# Nanobody substitutions against a thioredoxin domain protein

A loop leucine, flanked by prolines, lay at the heart of this site on a thioredoxin domain-containing protein from Odoribacter.

Target sequence: MRYFLIILLALGLSGKTTWAQVGEKVGEVKVLNVKNDTINLPMLGKEALLIFYQDPGHASQNEDLQDYFKAHPMNSSKIESYGVVNMAAAPLIPNGMIKRMARKRTRGTNAQVYFDPNNYLSRGWNLGDVNNASCVIAVDKDRIIRFFKAGQVTPAEMQQVIEWVNQNK

Starting nanobody, numbered sequentially along the chain: QVQLVESGGGLVQAGGSLRLSCAASGITSNINSMGWYRQAPGKERELVAGIIVGSDLRYYADSVKGRFTISRDNAKNTVYLQMNSLKPEDTAVYYCAAADSSRGNTIYWGQGTQVTVSS

Predicted starting complex, target first:
């Protein structure tokens, strides 16, 4: 199988939302920055975006992909990557502790993180119930989802994301 | 649909130890986290410790780090809180909590167990 479309169909058969999100146009979503200001999701509709939408209790699920981009910075004004913390996914972790955990993970880096206190991203983009998952979302400058995975990406999916990023630099 | 039963509370001297248990029963297949909160008279309920089921991430309030240890028996949906080096300030009602991912992350609470630490 040299075409990812067949892989996406197989994933769609094993999951109820995977290929239905790819190709959908998405709208604006409000998130919080580290100062607790309400802002629009940064750069949506202006740049290609690689977004890590993470349940704080499963933040390590896509650590290999995140580590890849730490070691291979995108270095482009055409694409941006950042994290969004799905705070509602971890209702037993106090919000202050979630923010402290996020600051510890980004300490000494240029990584940007934003906060979703009430499933605004998952509902706004119709991602389904993605609590218990770290999601990888690629959205192009026209607001079209080009990749979506809830959970750990496979090696083939990781390569697919890397290729997409390189094409959108 | 989830019932939580705490046990192991009681009276103990300062510097002593207690082990709390919390057994979850009912429809438990979608519990994604469990933990312990406590409430002293006149105070708000506060986090003590918690554990995320899938990742086994464990987290503690600063006031108990190094003294308390949370653990889980995966086969039984039971969490434990080993409390060492107890202080009078640890006196509270201790509540077990569980989050159920299938119900919008609904939180279930136990009835609580009293821990009293005498000086």
């Amino acid at each position: 199988m040299r075409y990812f479309l067949i892989i996406l169909l197989a994933l769609g058969l094993s999951g109820k939302t995977t290929w239905a999100q790819v190709g959908e146009k998405v709208g604006e979503v409000k998130v919080l920055n580290v100062k607790n200001d309400t802002i629009n999701l940064p750069m949506l509709g202006k740049e290609a975006l690689l977004i890590f939408y993470q349940d704080p209790g499963h933040a390590s699920q896509n650590e290999d992909l995140q580590d890849y981009f730490k070691a291979h910075p995108m270095n482009s004004s055409k694409i941006e990557s950042y994290g969004v913390v799905n705070m509602a996914a971890a209702p037993l972790i106090p919000n202050g502790m979630i923010k402290r955990m996020a600051r510890k993970r980004t300490r000494g880096t240029n990584a940007q993180v934003y906060f979703d206190p009430n499933n605004y991203l998952s509902r706004g983009w119709n991602l389904g119930d993605v609590n218990n998952a770290s999601c990888v979302i690629a959205v192009d400058k026209d607001r079209i989802i080009r990749f979506f995975k809830a959970g750990q990406v496979t090696p083939a999916e990781m390569q697919q994301v890397i290729e997409w990023v390189n094409q959108n630099k | 649909q989830v019932q939580l039963v705490e046990s192991g509370g009681g009276l103990v001297q300062a510097g002593g130890s207690l082990r709390l248990s919390c057994a979850a029963s009912g429809i438990t297949s979608n519990i994604n986290s469990m933990g312990w909160y406590r409430q002293a008279p006149g105070k708000e309920r506060e986090l003590v410790a918690g554990i995320i089921v899938g990742s086994d991430l464990r987290y503690y309030a600063d006031s108990v780090k190094g003294r308390f240890t949370i653990s889980r028996d995966n086969a039984k949906n039971t969490v434990y809180l080993q409390m060492n080096s107890l202080k009078p300030e640890d006196t509270a009602v201790y509540y077990c909590a569980a989050a159920d991912s299938s119900r919008g992350n609904t939180i279930y609470w136990g009835q609580g167990t009293q821990v009293t630490v005498s000086s």

All structures and binding effects here were computed, and none is an experimental finding. Each design was built on and compared with the parent, the best design so far. Substitutions always refer to the binder.

## 1. S55K + N105D

S55 in CDR2 hydrogen-bonded to the backbone of target G57; N105 in CDR3 bonded to that of target A88 and touched A89 and P91. This variant was predicted to be a much weaker binder than its parent. No reliable pose emerged, and neither new charge could be blamed individually.

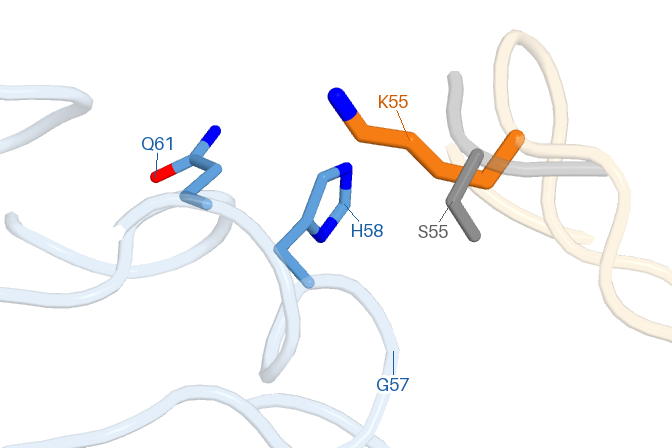
S55K overlaid on the parent's pose, with the old side chain gray, the new one orange and target G57, H58 and Q61 blue. Only one of the repeated predictions is pictured each time, with dashes for its possible hydrogen bonds; some don't hold up in repeat predictions, and the text doesn't count them.

## 2. N105K

This time the asparagine beside target A88, A89 and P91 changed alone. In silico, affinity fell. Lysine touched A88 and hydrogen-bonded to target N118, but giving up the backbone bond and proline contact probably cost more.

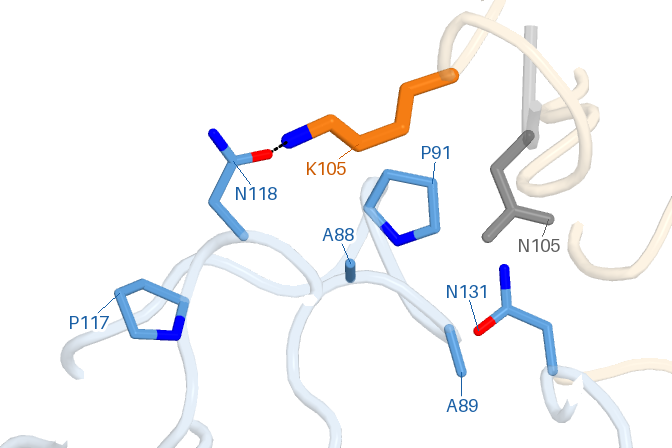
N105K near target A88, P91 and N118.

## 3. S33E + L57F

S33 in CDR1 only grazed the central leucine, target L92, while L57 in CDR2 brushed target P56, G57 and M101. The modelled grip tightened, and this design became the parent. E33 lay against A90 and L92 and hydrogen-bonded to the L92 backbone; F57 rested on G57 and M101. Together they apparently filled loose spots, although binder Y59 lost its own bond to L92.

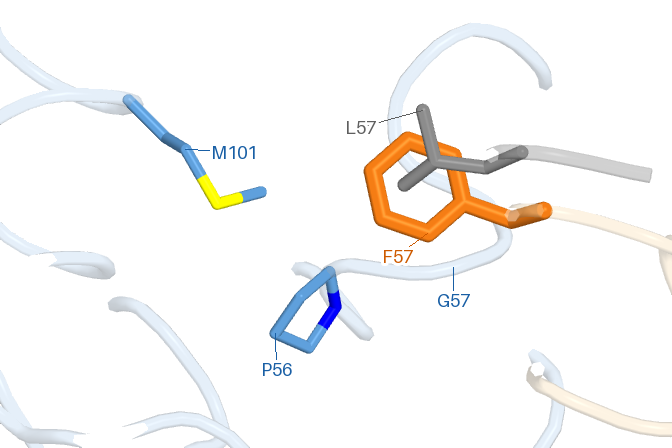
L57F beside target P56, G57 and M101.

## 4. I107F

I107 in CDR3 leaned on target L92. With phenylalanine there, the target was predicted to be held far more weakly. The ring touched both P91 and L92, so added contact was not enough; its bulk may have fitted poorly.

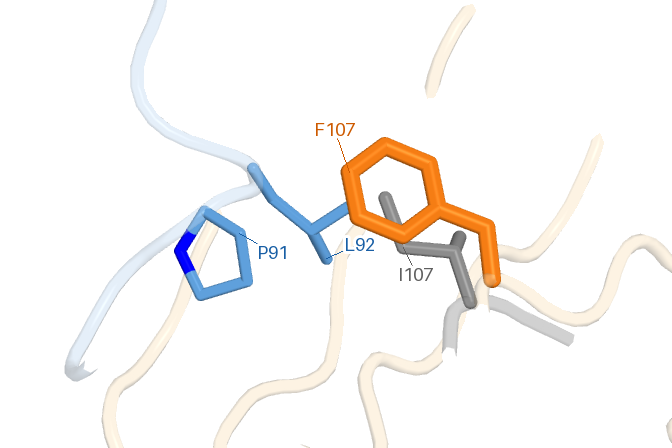
I107F next to target P91 and L92.

## 5. G35N + F57R + I107Y

Binder G35 scarcely reached target L92, I107 touched it, and F57 covered target G57 and M101. The computed result was a large loss of binding. The complex had no dependable pose. Polar groups near nonpolar surfaces were a possible cause, but the substitutions could not be separated.

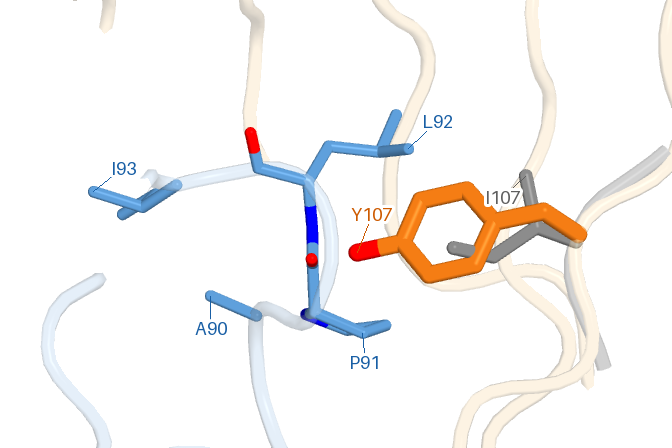
I107Y overlaid on the parent's pose near target P91 and L92.

## 6. Y59W

Y59 in CDR2 lay across target L92, I93 and M97. The tryptophan variant was modelled as a far weaker binder. It kept those contacts and hydrogen-bonded to the L92 backbone, while binder S55 lost touch with target H58. The contacts did not explain so large a drop.

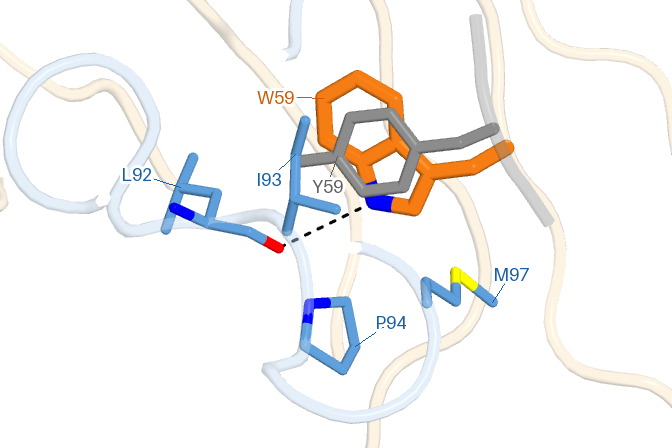
Y59W against target L92, I93 and M97.

## 7. E33W

E33 touched target A90 and L92 and bonded to the L92 backbone. In silico, tryptophan lowered affinity sharply. No credible pose was found, perhaps because the rigid ring could reproduce neither glutamate's fit nor its hydrogen bond.

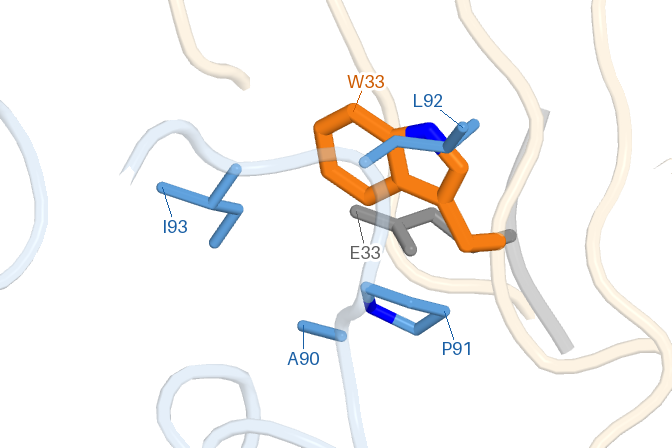
E33W overlaid on the parent's pose near target A90 and L92.

## 8. S55H + I107M

S55 bonded to the backbone of target G57 and touched H58, while I107 contacted target L92. The predicted grip loosened greatly. H55 preserved serine's interactions and M107 also reached target P91, so the contacts offered no clear explanation.

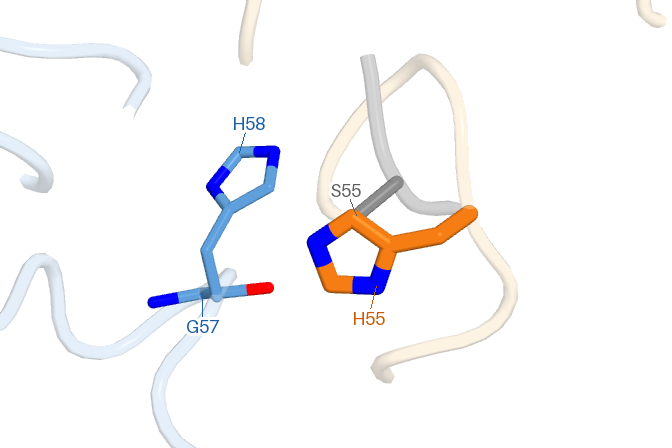
S55H beside target G57 and H58.

## 9. S55R + N105W

S55 adjoined target G57 and H58; in this parent, N105 touched target A88 and hydrogen-bonded to N118. With both replaced, the target was expected to be held more weakly. R55 traded the G57 bond for one to H58, and W105 covered A88 and P91 without bonding to N118. Either lost bond might have mattered.

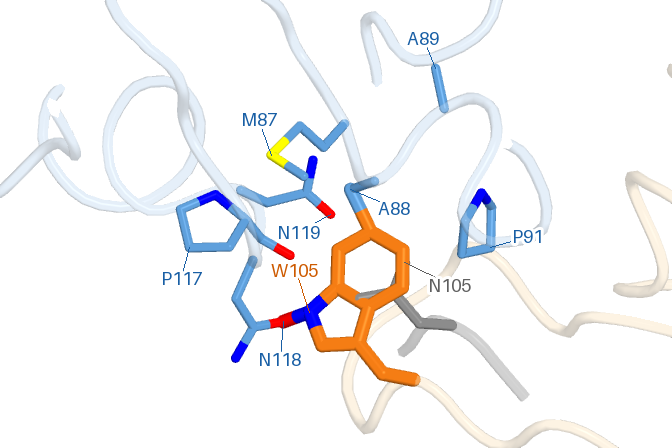
N105W near target A88, P91 and N118.

## 10. E33M + F57M + S102Y

E33 engaged target A90 and L92, F57 met target G57 and M101, and S102 in CDR3 had no stable partner. The prediction was a severe loss of binding. The pose was uncertain. Methionine could not copy glutamate's polar bonding, though any of the substitutions could have contributed.

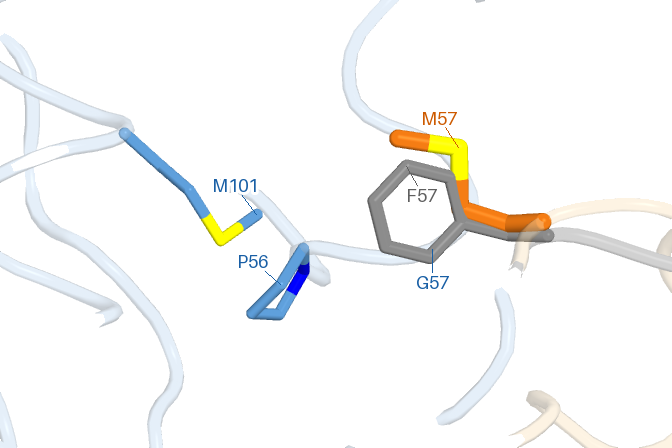
F57M overlaid on the parent's pose near target G57 and M101.

## 11. F57T

Here the ring resting on target G57 and M101 was the only change. The threonine variant was a weaker binder in the model. It gained a hydrogen bond to the G57 backbone but no longer reached M101, suggesting that nonpolar coverage was worth more here.

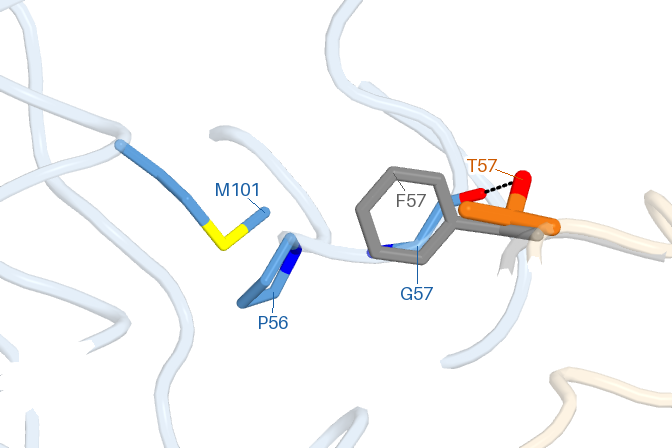
F57T beside target G57 and M101.

## 12. S101Q

S101 in CDR3 made only glancing contact with target N131. In silico, glutamine left affinity essentially unchanged, and the parent was retained. A new hydrogen bond to target N132 may simply have replaced bonds to water.

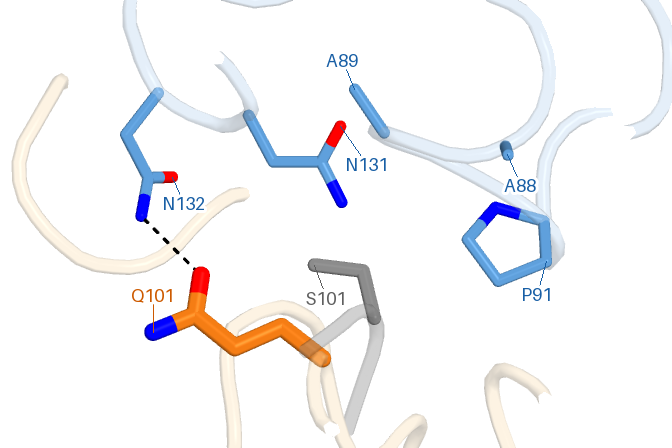
S101Q near target N131 and N132.

## 13. I52K

I52 in CDR2 sat against target G57. The computed grip tightened, and the substitution was carried forward. K52 formed a salt bridge with target D55 and hydrogen bonds to N132 and the A89 backbone. Its long, charged side chain probably satisfied polar groups that isoleucine could not.

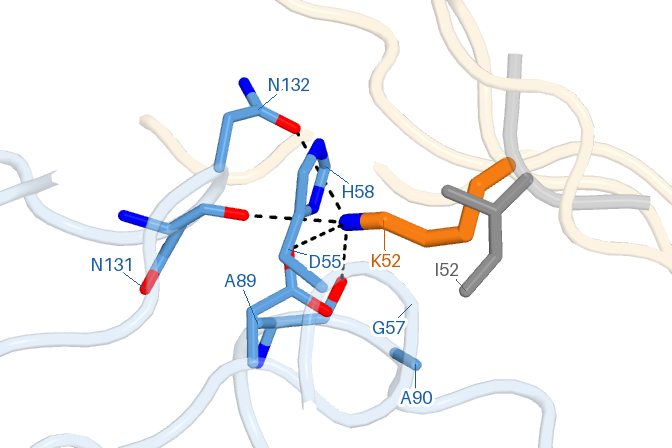
I52K among target D55, G57, A89 and N132.

## 14. G54L + Y59F + I107V

G54 in CDR2 had no lasting contact, Y59 touched target L92, I93 and M97, and I107 touched L92. The target was predicted to be held more tightly, making this the new parent. L54 reached target N132, F59 kept tyrosine's contacts, and V107 met P91 as well as L92. Binder S55 regained its hold on target G57 and H58, although K52 lost its N132 bond. A better overall fit seemed likely, but no single substitution could be credited.

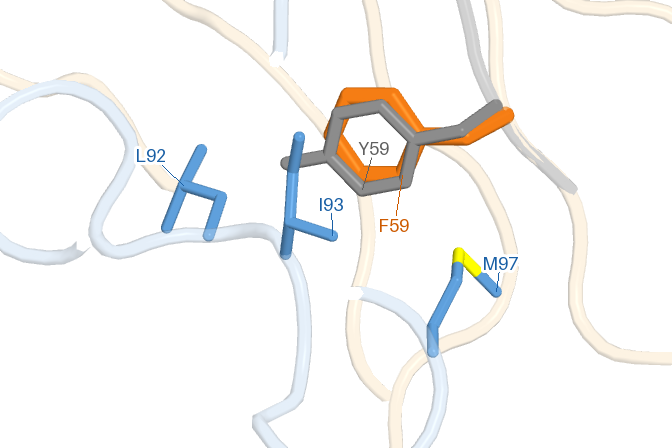
Y59F against target L92, I93 and M97.

## 15. E33S

This reversion removed the glutamate that touched target A90 and bonded to the L92 backbone. The modelled result was a large loss of binding. Serine hardly reached L92, which supported a real role for glutamate's length and hydrogen bond.

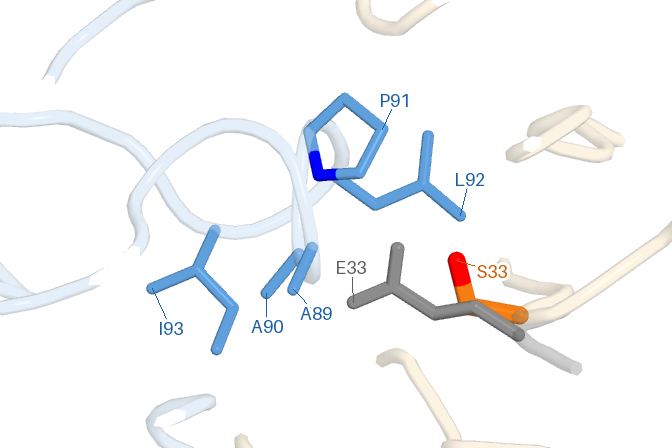
E33S near target A90 and L92.

## 16. A99E

A99 in CDR3 rested on target P91. The glutamate variant was predicted to be a much weaker binder. E99 still touched P91, but binder N105 no longer did. A bulky charge with no partner probably suited this nonpolar spot poorly.

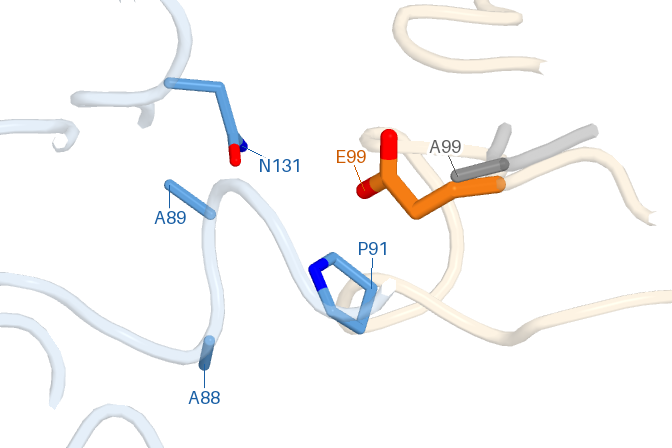
A99E beside target P91.

## 17. G35F

Binder G35 lay just within reach of target L92. In silico, phenylalanine reduced affinity steeply. The model settled on no convincing pose, possibly because the ring occupied space that L92 needed.

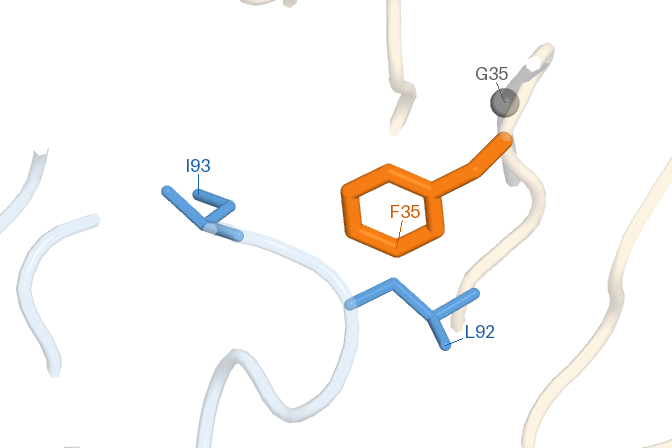
G35F near target L92 and I93.

## The final design and what the target favored

Design 14 was the best overall and was predicted to bind far better than the start, with a confidently modelled interface. It carried S33E + I52K + G54L + L57F + Y59F + I107V.

Final sequence: QVQLVESGGGLVQAGGSLRLSCAASGITSNINEMGWYRQAPGKERELVAGIKVLSDFRFYADSVKGRFTISRDNAKNTVYLQMNSLKPEDTAVYYCAAADSSRGNTVYWGQGTQVTVSS

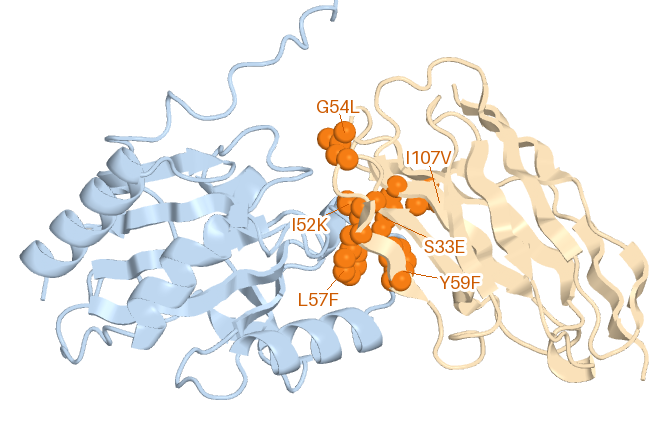
The final complex, with the target pale blue, the binder pale orange and side chains that differ from the start as orange spheres.

The predictions favored a close-fitting, largely nonpolar cradle around target P91 and L92, formed by binder A97, A99, V107 and F59, with L47 and F59 covering target M97. Binder E33 and Y37 hydrogen-bonded to the L92 backbone. The clearest individual preferences were glutamate at 33, lysine at 52 to pair with target D55, and phenylalanine over threonine at 57 to cover target G57 and M101. Serine at 55 and asparagine at 105 were worth keeping as compact hydrogen-bonding residues, although 55 was never varied alone. L54, F59 and V107 were supported only as a set.

The predictions disfavored extra bulk around L92, including aromatic rings at 33, 35 and 107 and tryptophan at 59, as well as glutamate at 99 and lysine at 105. An added contact or hydrogen bond was not, by itself, a sign of better predicted binding.